Mutating an antibody Fv against a DUF7662 domain

The target is a DUF7662 domain-containing protein from Alphaproteobacteria, possibly a single domain of it: MSREALMRDAARRGKYAPLYRHLDQMRGDEWATTFRELEQILGFRLPNSARLYRPWWANDVKSGHSQSMAWSMAGWKTGNVDLDAETLEFRRDKR

The starting Fv has these heavy (HC) and light (LC) chains, each numbered sequentially: VH: EVQLVESGGGLVQPGGSLRLSCAASGFTLSSYSMHWVRQAPGKGLEWVAYIRPYVGYTSYADSVKGRFTISADTSKNTAYLQMNSLRAEDTAVYYCARQGWFDDGSGTIGFLYWGQGTLVTVSS VL: DIQMTQSPSSLSASVGDRVTITCRASQSIYDGLAWYQQKPGKAPKLLIYSATKLQSGVPSRFSGSRSGTDFTLTISSLQPEDFATYYCQQNDQTTPGTFGQGTKVEIK

Modelled complex:
């Protein structure tokens, strides 16, 4: 049993599991998207902090944030977040 | 290699119009925001406008709001700045610029790529 | 609107000097600040992003720091190629692109 396998299992069951599943099934290495499209995938609205607080989008899994766990355990990272336009890009993490 | 090439500068009279182009290569325009920054002769840098082509979001500096329109044609990988009701104080070198890709969503990104600039002179 | 107050407007220094340039934001912008170098007739070049992070290919004698709303660009040992004009830019919370007025670094 690996720590990473446990973290991945937790991401599959967490609040952001629909995002984990969407990213896990994706083909390609890049995905430009919007906050609204993410909300459609999730079935709920992002918290206000996602629109106001840039660190909400951090790729750091050590903080225990369930959103970063979801995309990071699926093998993706966020970048180029634009809080005004409400857009971002996901790219595969080359680890 | 990322490259940005401005064109369309020239001499124009006050009240006139001019359209600048920023041709992009080495990346897909729809994946990034594109900015215009100007610099009057002997003066500092002034941010003018940006567009996020993916969603069509635009924003303008107060000094140009209502007179300038930024747009993009993603099929030509080109951004545009339509400048109307030009004034002498709009005389400047106009640069297009693109932010760098920052691979931590919490990060704040500067303008990593710039064009060479195109001169706009507004003079009677 | 966020105003960026950059100082000094110009300075004279010798090769080997430590040079410090400051920008003050009119309100909190967290780490949302970039530093640029511009030489005559050239487009600006990004040096520092996110207040403290050195852009790839920029010499390590350049560094950025933040204390509250005060931001500092430091050149630890000035080189001949560092004579240029430097600009800060905020790009965090409001419409991107507010620049400081610039600091011209000249040879003494």
């Amino acid at each position: 049993m690996s720590r990473e396998a446990l973290m991945r299992d937790a991401a599959r069951r967490g609040k952001y599991a629909p995002l984990y599943r969407h990213l896990d099934q994706m083909r390609g290495d890049e995905w430009a998207t919007t906050f609204r499209e993410l909300e459609q995938i999730l079935g709920f609205r992002l918290p206000n902090s996602a629109r106001l607080y840039r660190p909400w989008w951090a790729n750091d899994v050590k903080s225990g944030h369930s959103q970063s766990m979801a995309w990071s355990m699926a093998g993706w990272k966020t970048g180029n977040v634009d809080l005004d336009a409400e857009t971002l890009e996901f790219r595969r993490d080359k680890r | 290699e990322v490259q940005l090439v401005e064109s369309g500068g020239g001499l124009v009279q006050p009240g006139g119009s001019l359209r600048l182009s920023c041709a992009a290569s080495g990346f897909t325009l729809s994946s990034y925001s594109m900015h215009w920054v100007r610099q009057a002769p002997g003066k500092g840098l002034e941010w003018v406008a940006y567009i996020r082509p993916y969603v069509g979001y635009t924003s303008y500096a107060d000094s140009v709001k209502g007179r300038f329109t930024i747009s993009a044609d993603t099929s030509k990988n080109t951004a545009y700045l339509q400048m109307n009701s030009l004034r002498a104080e709009d005389t400047a070198v106009y640069y297009c610029a693109r932010q760098g890709w920052f691979d931590d969503g919490s990060g704040t990104i500067g303008f990593l790529y710039w064009g060479q600039g195109t001169l706009v002179t507004v003079s009677s | 609107d966020i105003q960026m107050t950059q100082s000094p407007s110009s300075l004279s220094a010798s090769v080997g000097d430590r040079v410090t340039i400051t920008c003050r934001a009119s309100q909190s912008i967290y780490d949302g600040l970039a530093w640029y170098q511009q030489k005559p007739g050239k487009a600006p070049k990004l040096l520092i992003y996110s207040a403290t992070k050195l852009q790839s290919g920029v010499p390590s004698r350049f560094s950025g720091s933040r204390s509250g709303t005060d931001f500092t660009l430091t050149i630890s040992s000035l080189q001949p190629e560092d004579f240029a004009t430097y600009y800060c830019q905020q790009n965090d919370q409001t419409t991107p692109g507010t620049f400081g007025q610039g600091t011209k670094v000249e040879i003494k």

All structures and outcomes here are computed predictions, and none has been tested in the laboratory.

The first mutant carries HC Arg52Asn in CDR-H2, and predicted binding is improved. The arginine lies against target Ala85 and hydrogen bonds to target Thr87. Asparagine keeps both contacts and adds a hydrogen bond to target Asp82, suggesting that a short amide fits between these residues better than a long, charged side chain. This mutant becomes the baseline.

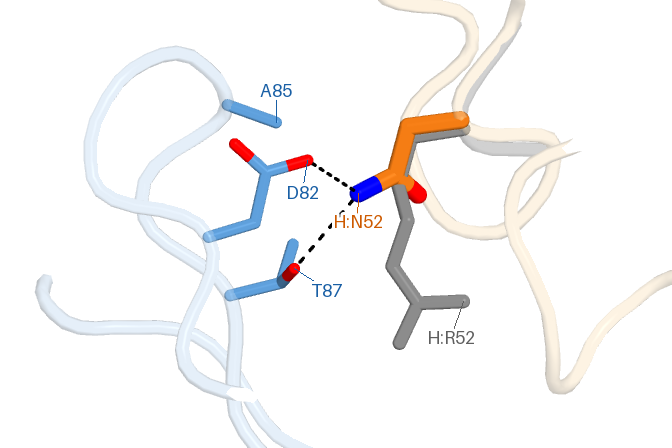
HC Arg52Asn beside target Asp82, Ala85 and Thr87, with the old side chain in gray, the new one in orange and target residues in blue. Each close-up shows one of several predicted models, with close polar atoms joined by dashes; the text goes by what most predictions agree on, which may be fewer bonds.

With LC Thr95Ser in CDR-L3, predicted binding is essentially unchanged. Both residues hydrogen bond to target Asp84 through their backbone, so the lost methyl group probably matters little. Nearby, LC Asp92 gains a salt bridge to target Arg54 and LC Thr94 a hydrogen bond to target Asp82, without evident benefit. The baseline stays.

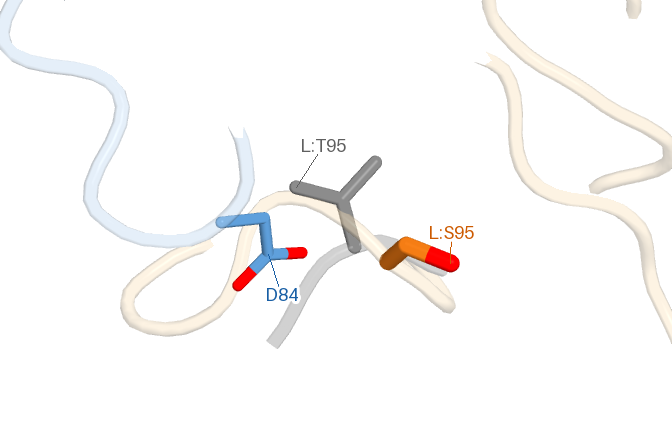
LC Thr95Ser beside target Asp84.

HC Tyr32Arg in CDR-H1 leaves predicted binding about the same. The tyrosine hydrogen bonds to target Arg91. Arginine instead forms a salt bridge with target Glu89, but brings its positive charge close to that same Arg91. Attraction and repulsion may cancel, and the tyrosine is kept.

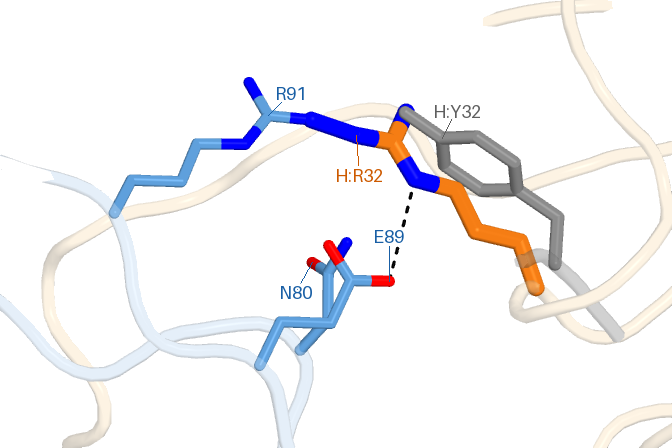
HC Tyr32Arg with target Asn80, Glu89 and Arg91.

The mutant combining HC Pro53Leu, HC Tyr54Phe and LC Thr95Pro is expected to be a stronger binder. Without its hydroxyl, HC residue 54 loses a hydrogen bond to the backbone of target Ala32, but still packs on target Ala32, Thr33 and Thr34 and now reaches Thr87. Their methyl groups offer a plausible seat for a nonpolar side chain. HC residue 53 has no lasting contact before or after, and LC Pro95 gives up the backbone hydrogen bond to target Asp84.

Meanwhile CDR-L1 engages: LC Ile29 makes a backbone hydrogen bond to target Arg54, LC Asp31 forms a salt bridge with it, and LC Tyr30 rests on target Pro55. No single mutation can be credited, and all three enter the baseline.

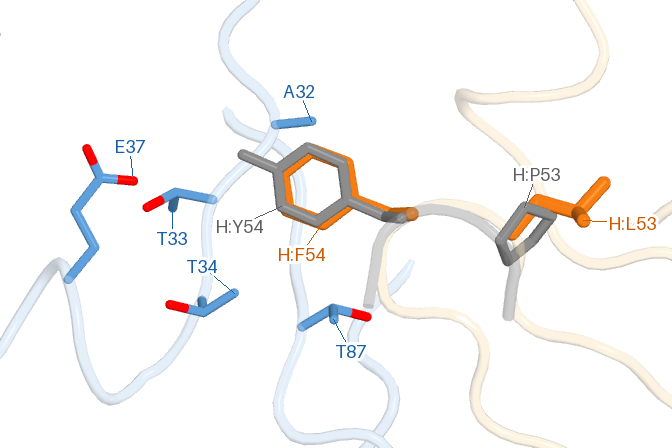
HC Tyr54Phe and Pro53Leu with target Ala32, Thr33, Thr34, Glu37 and Thr87.

Pairing HC Asn52Gln with HC Asp103Glu greatly reduces predicted binding. Each mutation adds a methylene group. In CDR-H3, the glutamate preserves the aspartate's salt bridge to target Lys77 and backbone hydrogen bond to target Asn59. The glutamine still reaches target Ala85 and Thr87 but loses the hydrogen bond to Asp82. The CDR-L1 contacts with target Arg54 and Pro55 also vanish, though CDR-H3 gains others. The extra length may shift the Fv, and neither mutation is kept.

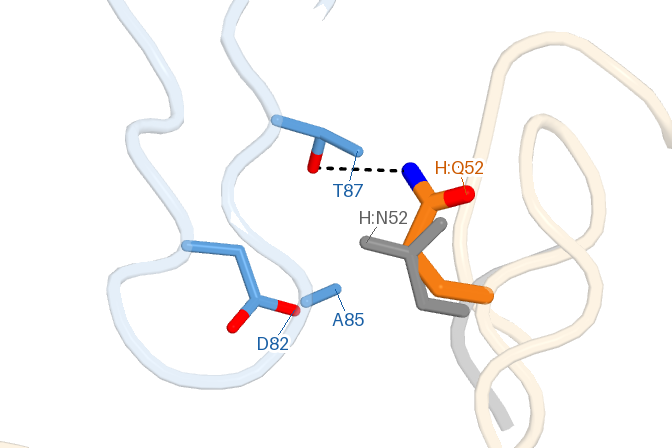
HC Asn52Gln with target Asp82, Ala85 and Thr87.

HC Gly105Asn in CDR-H3 makes no clear difference to predicted binding. The glycine only grazes target Trp57, Ala58, Asn59, Thr78 and Val81, and asparagine merely brushes the first three. There seems to be room for a side chain but no firm partner for it, and the baseline keeps glycine.

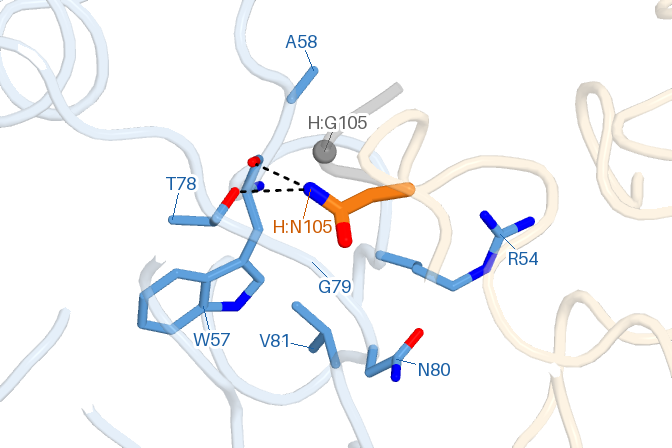
HC Gly105Asn with target Arg54, Trp57, Ala58, Thr78, Gly79, Asn80 and Val81.

With HC Phe54Leu and HC Trp101Phe together, predicted binding is improved. Leucine holds on to target Ala32, Thr33 and Thr87 while releasing Thr34. In CDR-H3, phenylalanine covers target Thr78, Gly79, Glu89 and Arg91 as tryptophan does, but no longer packs on Asn80. Smaller hydrophobic groups may sit more comfortably on these strands, although the contacts alone do not explain the gain. Both mutations join the baseline.

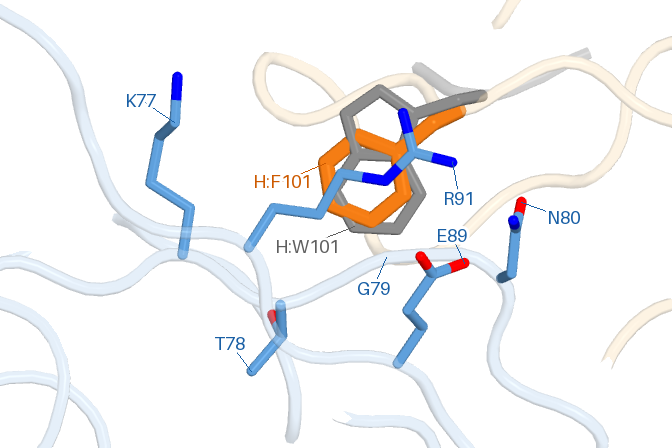
HC Trp101Phe with target Lys77, Thr78, Gly79, Asn80, Glu89 and Arg91.

HC Asn52Leu is expected to give a much weaker binder. Leucine is close to asparagine in size, but its side chain cannot hydrogen bond. The bonds to target Asp82 and Thr87 and the contact with Ala85 give way to packing on Thr87 alone. Because this mutation comes by itself, it is good evidence that the amide matters, and asparagine stays.

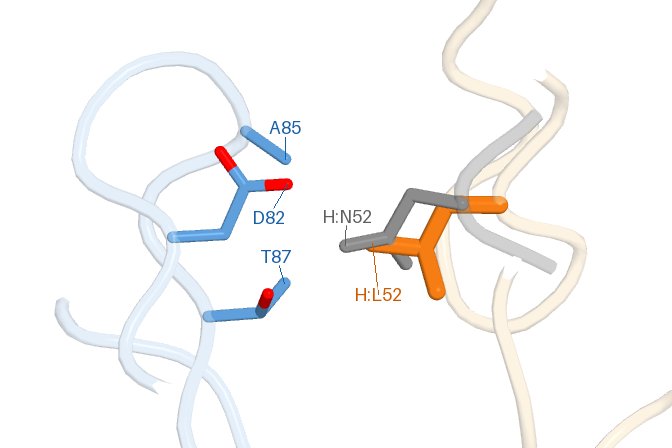
HC Asn52Leu with target Asp82, Ala85 and Thr87.

For the mutant with HC Ser33Arg, HC Asn52Asp and LC Asp92Glu, predicted binding is sharply reduced. The complex cannot be modelled reliably, so the new contacts are unknown. In the baseline, HC Ser33 skims target Asp82, HC Asn52 hydrogen bonds to it, and LC Asp92 pairs with target Arg54. Aspartate at HC 52 could repel target Asp82, and arginine at HC 33 could crowd the same spot. All three mutations are dropped.

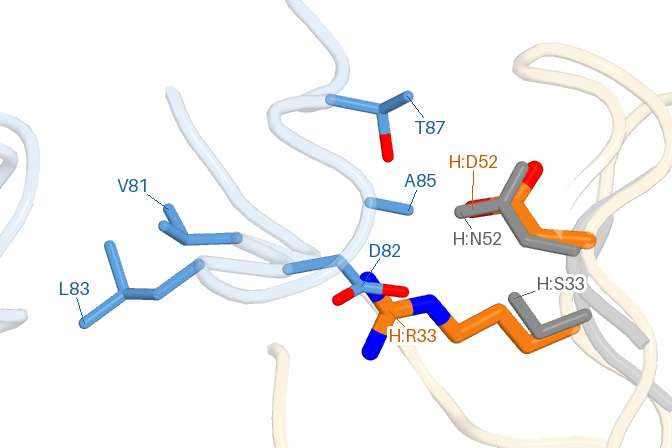
HC Asn52Asp and Ser33Arg, laid onto the baseline pose, with target Val81, Asp82, Leu83, Ala85 and Thr87.

Combining HC Ser33Ala, LC Lys53Ser and LC Asp92Leu reduces predicted binding. The alanine loses a faint contact with target Asp82, and LC residue 53 has no steady contact in either form. The leucine trades a salt bridge to target Arg54 for a backbone hydrogen bond. HC Ser106 and LC Ile29 also let go of that arginine, and LC Tyr30 leaves target Pro55. Loosening around this helix is a plausible cause, and the baseline stands.

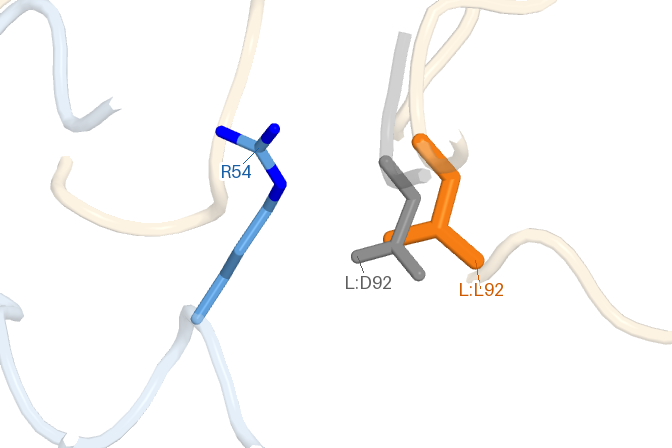
LC Asp92Leu beside target Arg54.

The mutant with HC Ser31Glu, LC Gly32Ser and LC Asn91Ile is expected to be a weaker binder. The HC serine lightly touches target Ala32, whereas glutamate puts a negative charge near target Glu30. Both LC positions only graze target Arg54 before and after, yet HC Ser106 and LC Ile29 lose their backbone hydrogen bonds to it. Charge repulsion or disturbed loops could be responsible, and none of these mutations is retained.

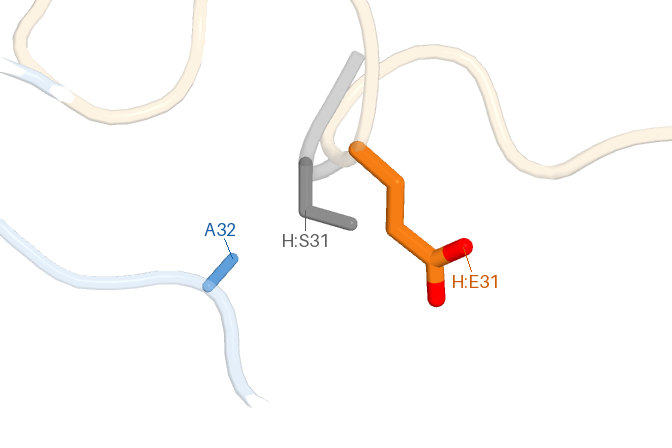
HC Ser31Glu beside target Ala32.

Predicted binding is reduced by HC Tyr50His together with LC Thr94Tyr. In CDR-H2, histidine keeps the tyrosine's hydrogen bond to target Asp82 but no longer packs against it. In CDR-L3, the new tyrosine lies on target Asp82 and Asp84 but loses the threonine's hydrogen bond to Asp84. This acidic loop may need both close packing and well-placed donors, so the original residues remain.

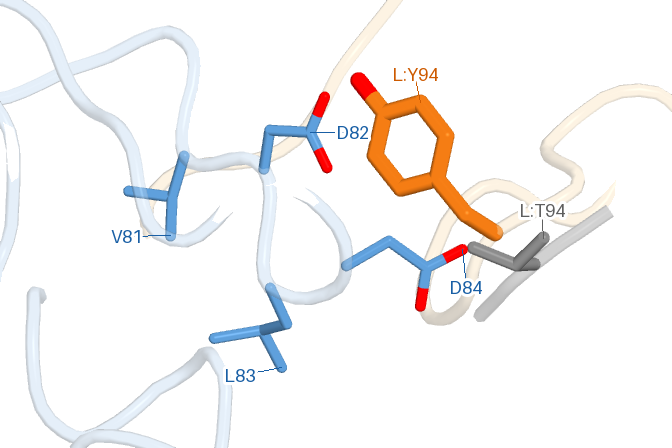
LC Thr94Tyr with target Val81, Asp82, Leu83 and Asp84.

HC Leu54Tyr, HC Phe101Trp and HC Gly110Ser together leave predicted binding roughly unchanged. The tyrosine recovers its hydrogen bond to the backbone of target Ala32 and packs on Thr34 in place of Thr87. The tryptophan extends to target Lys77. HC residue 110 stays out of steady contact, though its neighbor HC Ile109 now meets target Asp82 and Asn80. Since the larger rings return at no clear cost in this combination, smaller is not necessarily better at these sites. The baseline is retained.

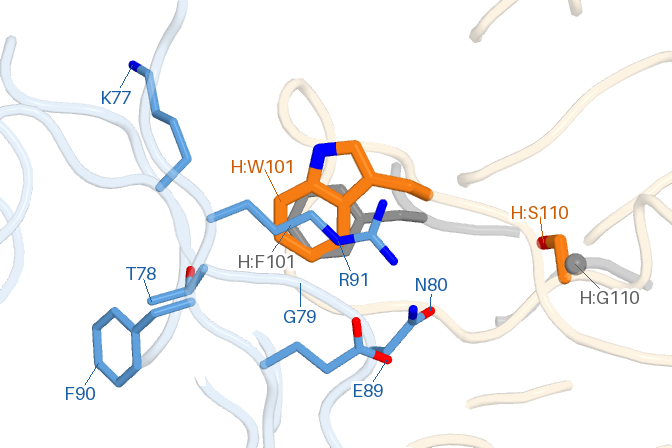
HC Phe101Trp and Gly110Ser with target Lys77, Thr78, Gly79, Asn80, Glu89, Phe90 and Arg91.

A much weaker binder is expected from HC Tyr57Val, HC Thr108Asp and LC Tyr30Gly. Valine in CDR-H2 reaches target Ala85 but, unlike tyrosine, not Asp84. Glycine in CDR-L1 gives up the ring's packing on target Tyr53 and Pro55. HC residue 108 remains marginal, near target Arg54. Losing aromatic cover on separate patches is a likely cause, though the effects cannot be separated, and the mutant is set aside.

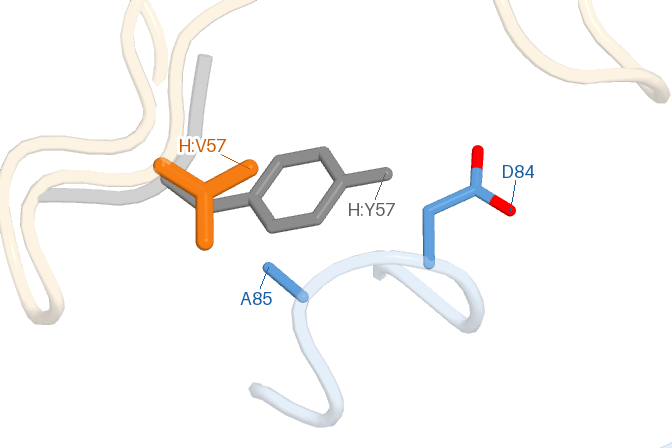
HC Tyr57Val with target Asp84 and Ala85.

HC Gly100Asp in CDR-H3 reduces predicted binding. Both residues make only glancing contact with target Asn80, so the contacts offer no explanation. The loop may need glycine's flexibility or tolerate a charge poorly here, and glycine stays.

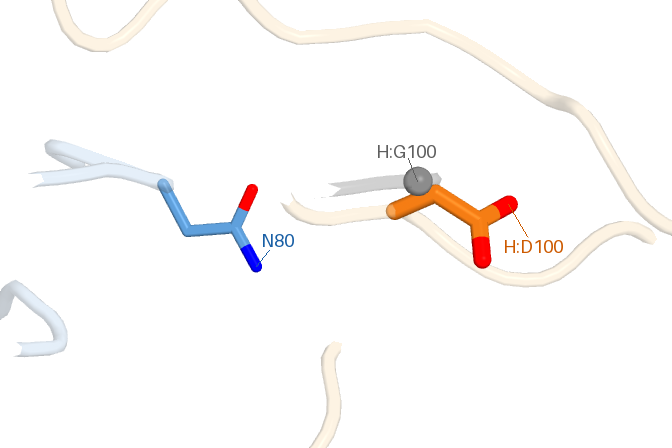
HC Gly100Asp beside target Asn80.

With HC Phe101Tyr and LC Asp92Ser, predicted binding is reduced. The tyrosine packs only on target Arg91, leaving Thr78, Gly79 and Glu89, while HC Phe102 moves onto target Thr78, Gly79 and Asn80. The serine replaces the salt bridge to target Arg54 with a backbone hydrogen bond, and LC Ile29 and Asp31 lose that arginine too. Either the displaced ring or the lost charge could account for the result, and neither mutation is kept.

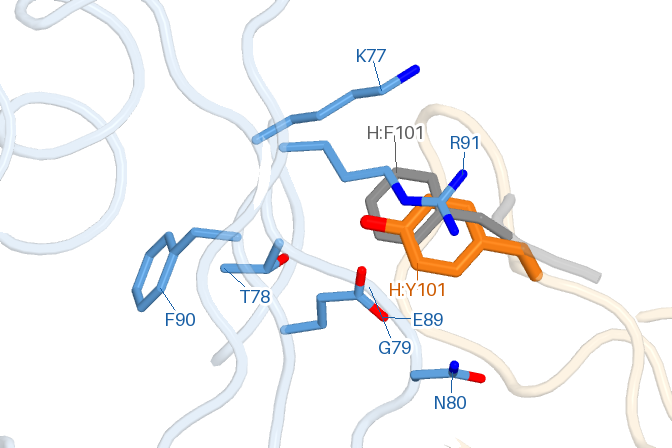
HC Phe101Tyr with target Lys77, Thr78, Gly79, Asn80, Glu89, Phe90 and Arg91.

The best design overall carries HC Arg52Asn, Pro53Leu, Tyr54Leu and Trp101Phe plus LC Thr95Pro. Its interface is modelled with confidence, and it is expected to bind much more strongly than the starting Fv: VH: EVQLVESGGGLVQPGGSLRLSCAASGFTLSSYSMHWVRQAPGKGLEWVAYINLLVGYTSYADSVKGRFTISADTSKNTAYLQMNSLRAEDTAVYYCARQGFFDDGSGTIGFLYWGQGTLVTVSS VL: DIQMTQSPSSLSASVGDRVTITCRASQSIYDGLAWYQQKPGKAPKLLIYSATKLQSGVPSRFSGSRSGTDFTLTISSLQPEDFATYYCQQNDQTPPGTFGQGTKVEIK

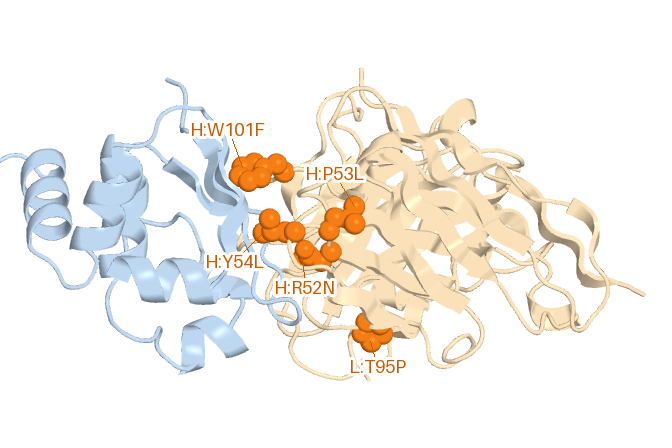
The final complex, with the target in pale blue, the Fv in pale orange and side chains that differ from the start as orange spheres.

Against this target, the predictions favor a short, neutral amide at HC 52, bridging target Asp82 and Thr87, with HC Tyr50, HC Tyr57 and LC Thr94 around the same acidic loop. They favor hydrophobic packing from HC 54 on target Ala32 and Thr33, and from HC 101 on the strands bearing target Gly79 and Arg91. Leucine and phenylalanine serve there, though tyrosine and tryptophan, respectively, can also fit. The favored design meets target Lys77 with HC Asp103 and target Arg54 with LC Asp31 and Asp92, and lays LC Tyr30 over target Tyr53 and Pro55.

The predictions argue most directly against leucine at HC 52 and aspartate at HC 100. From combined mutants, they also caution against glutamine or aspartate at HC 52, replacing LC Asp92, trimming the contacting tyrosines, putting tyrosine at HC 101, and placing an acid near target Glu30.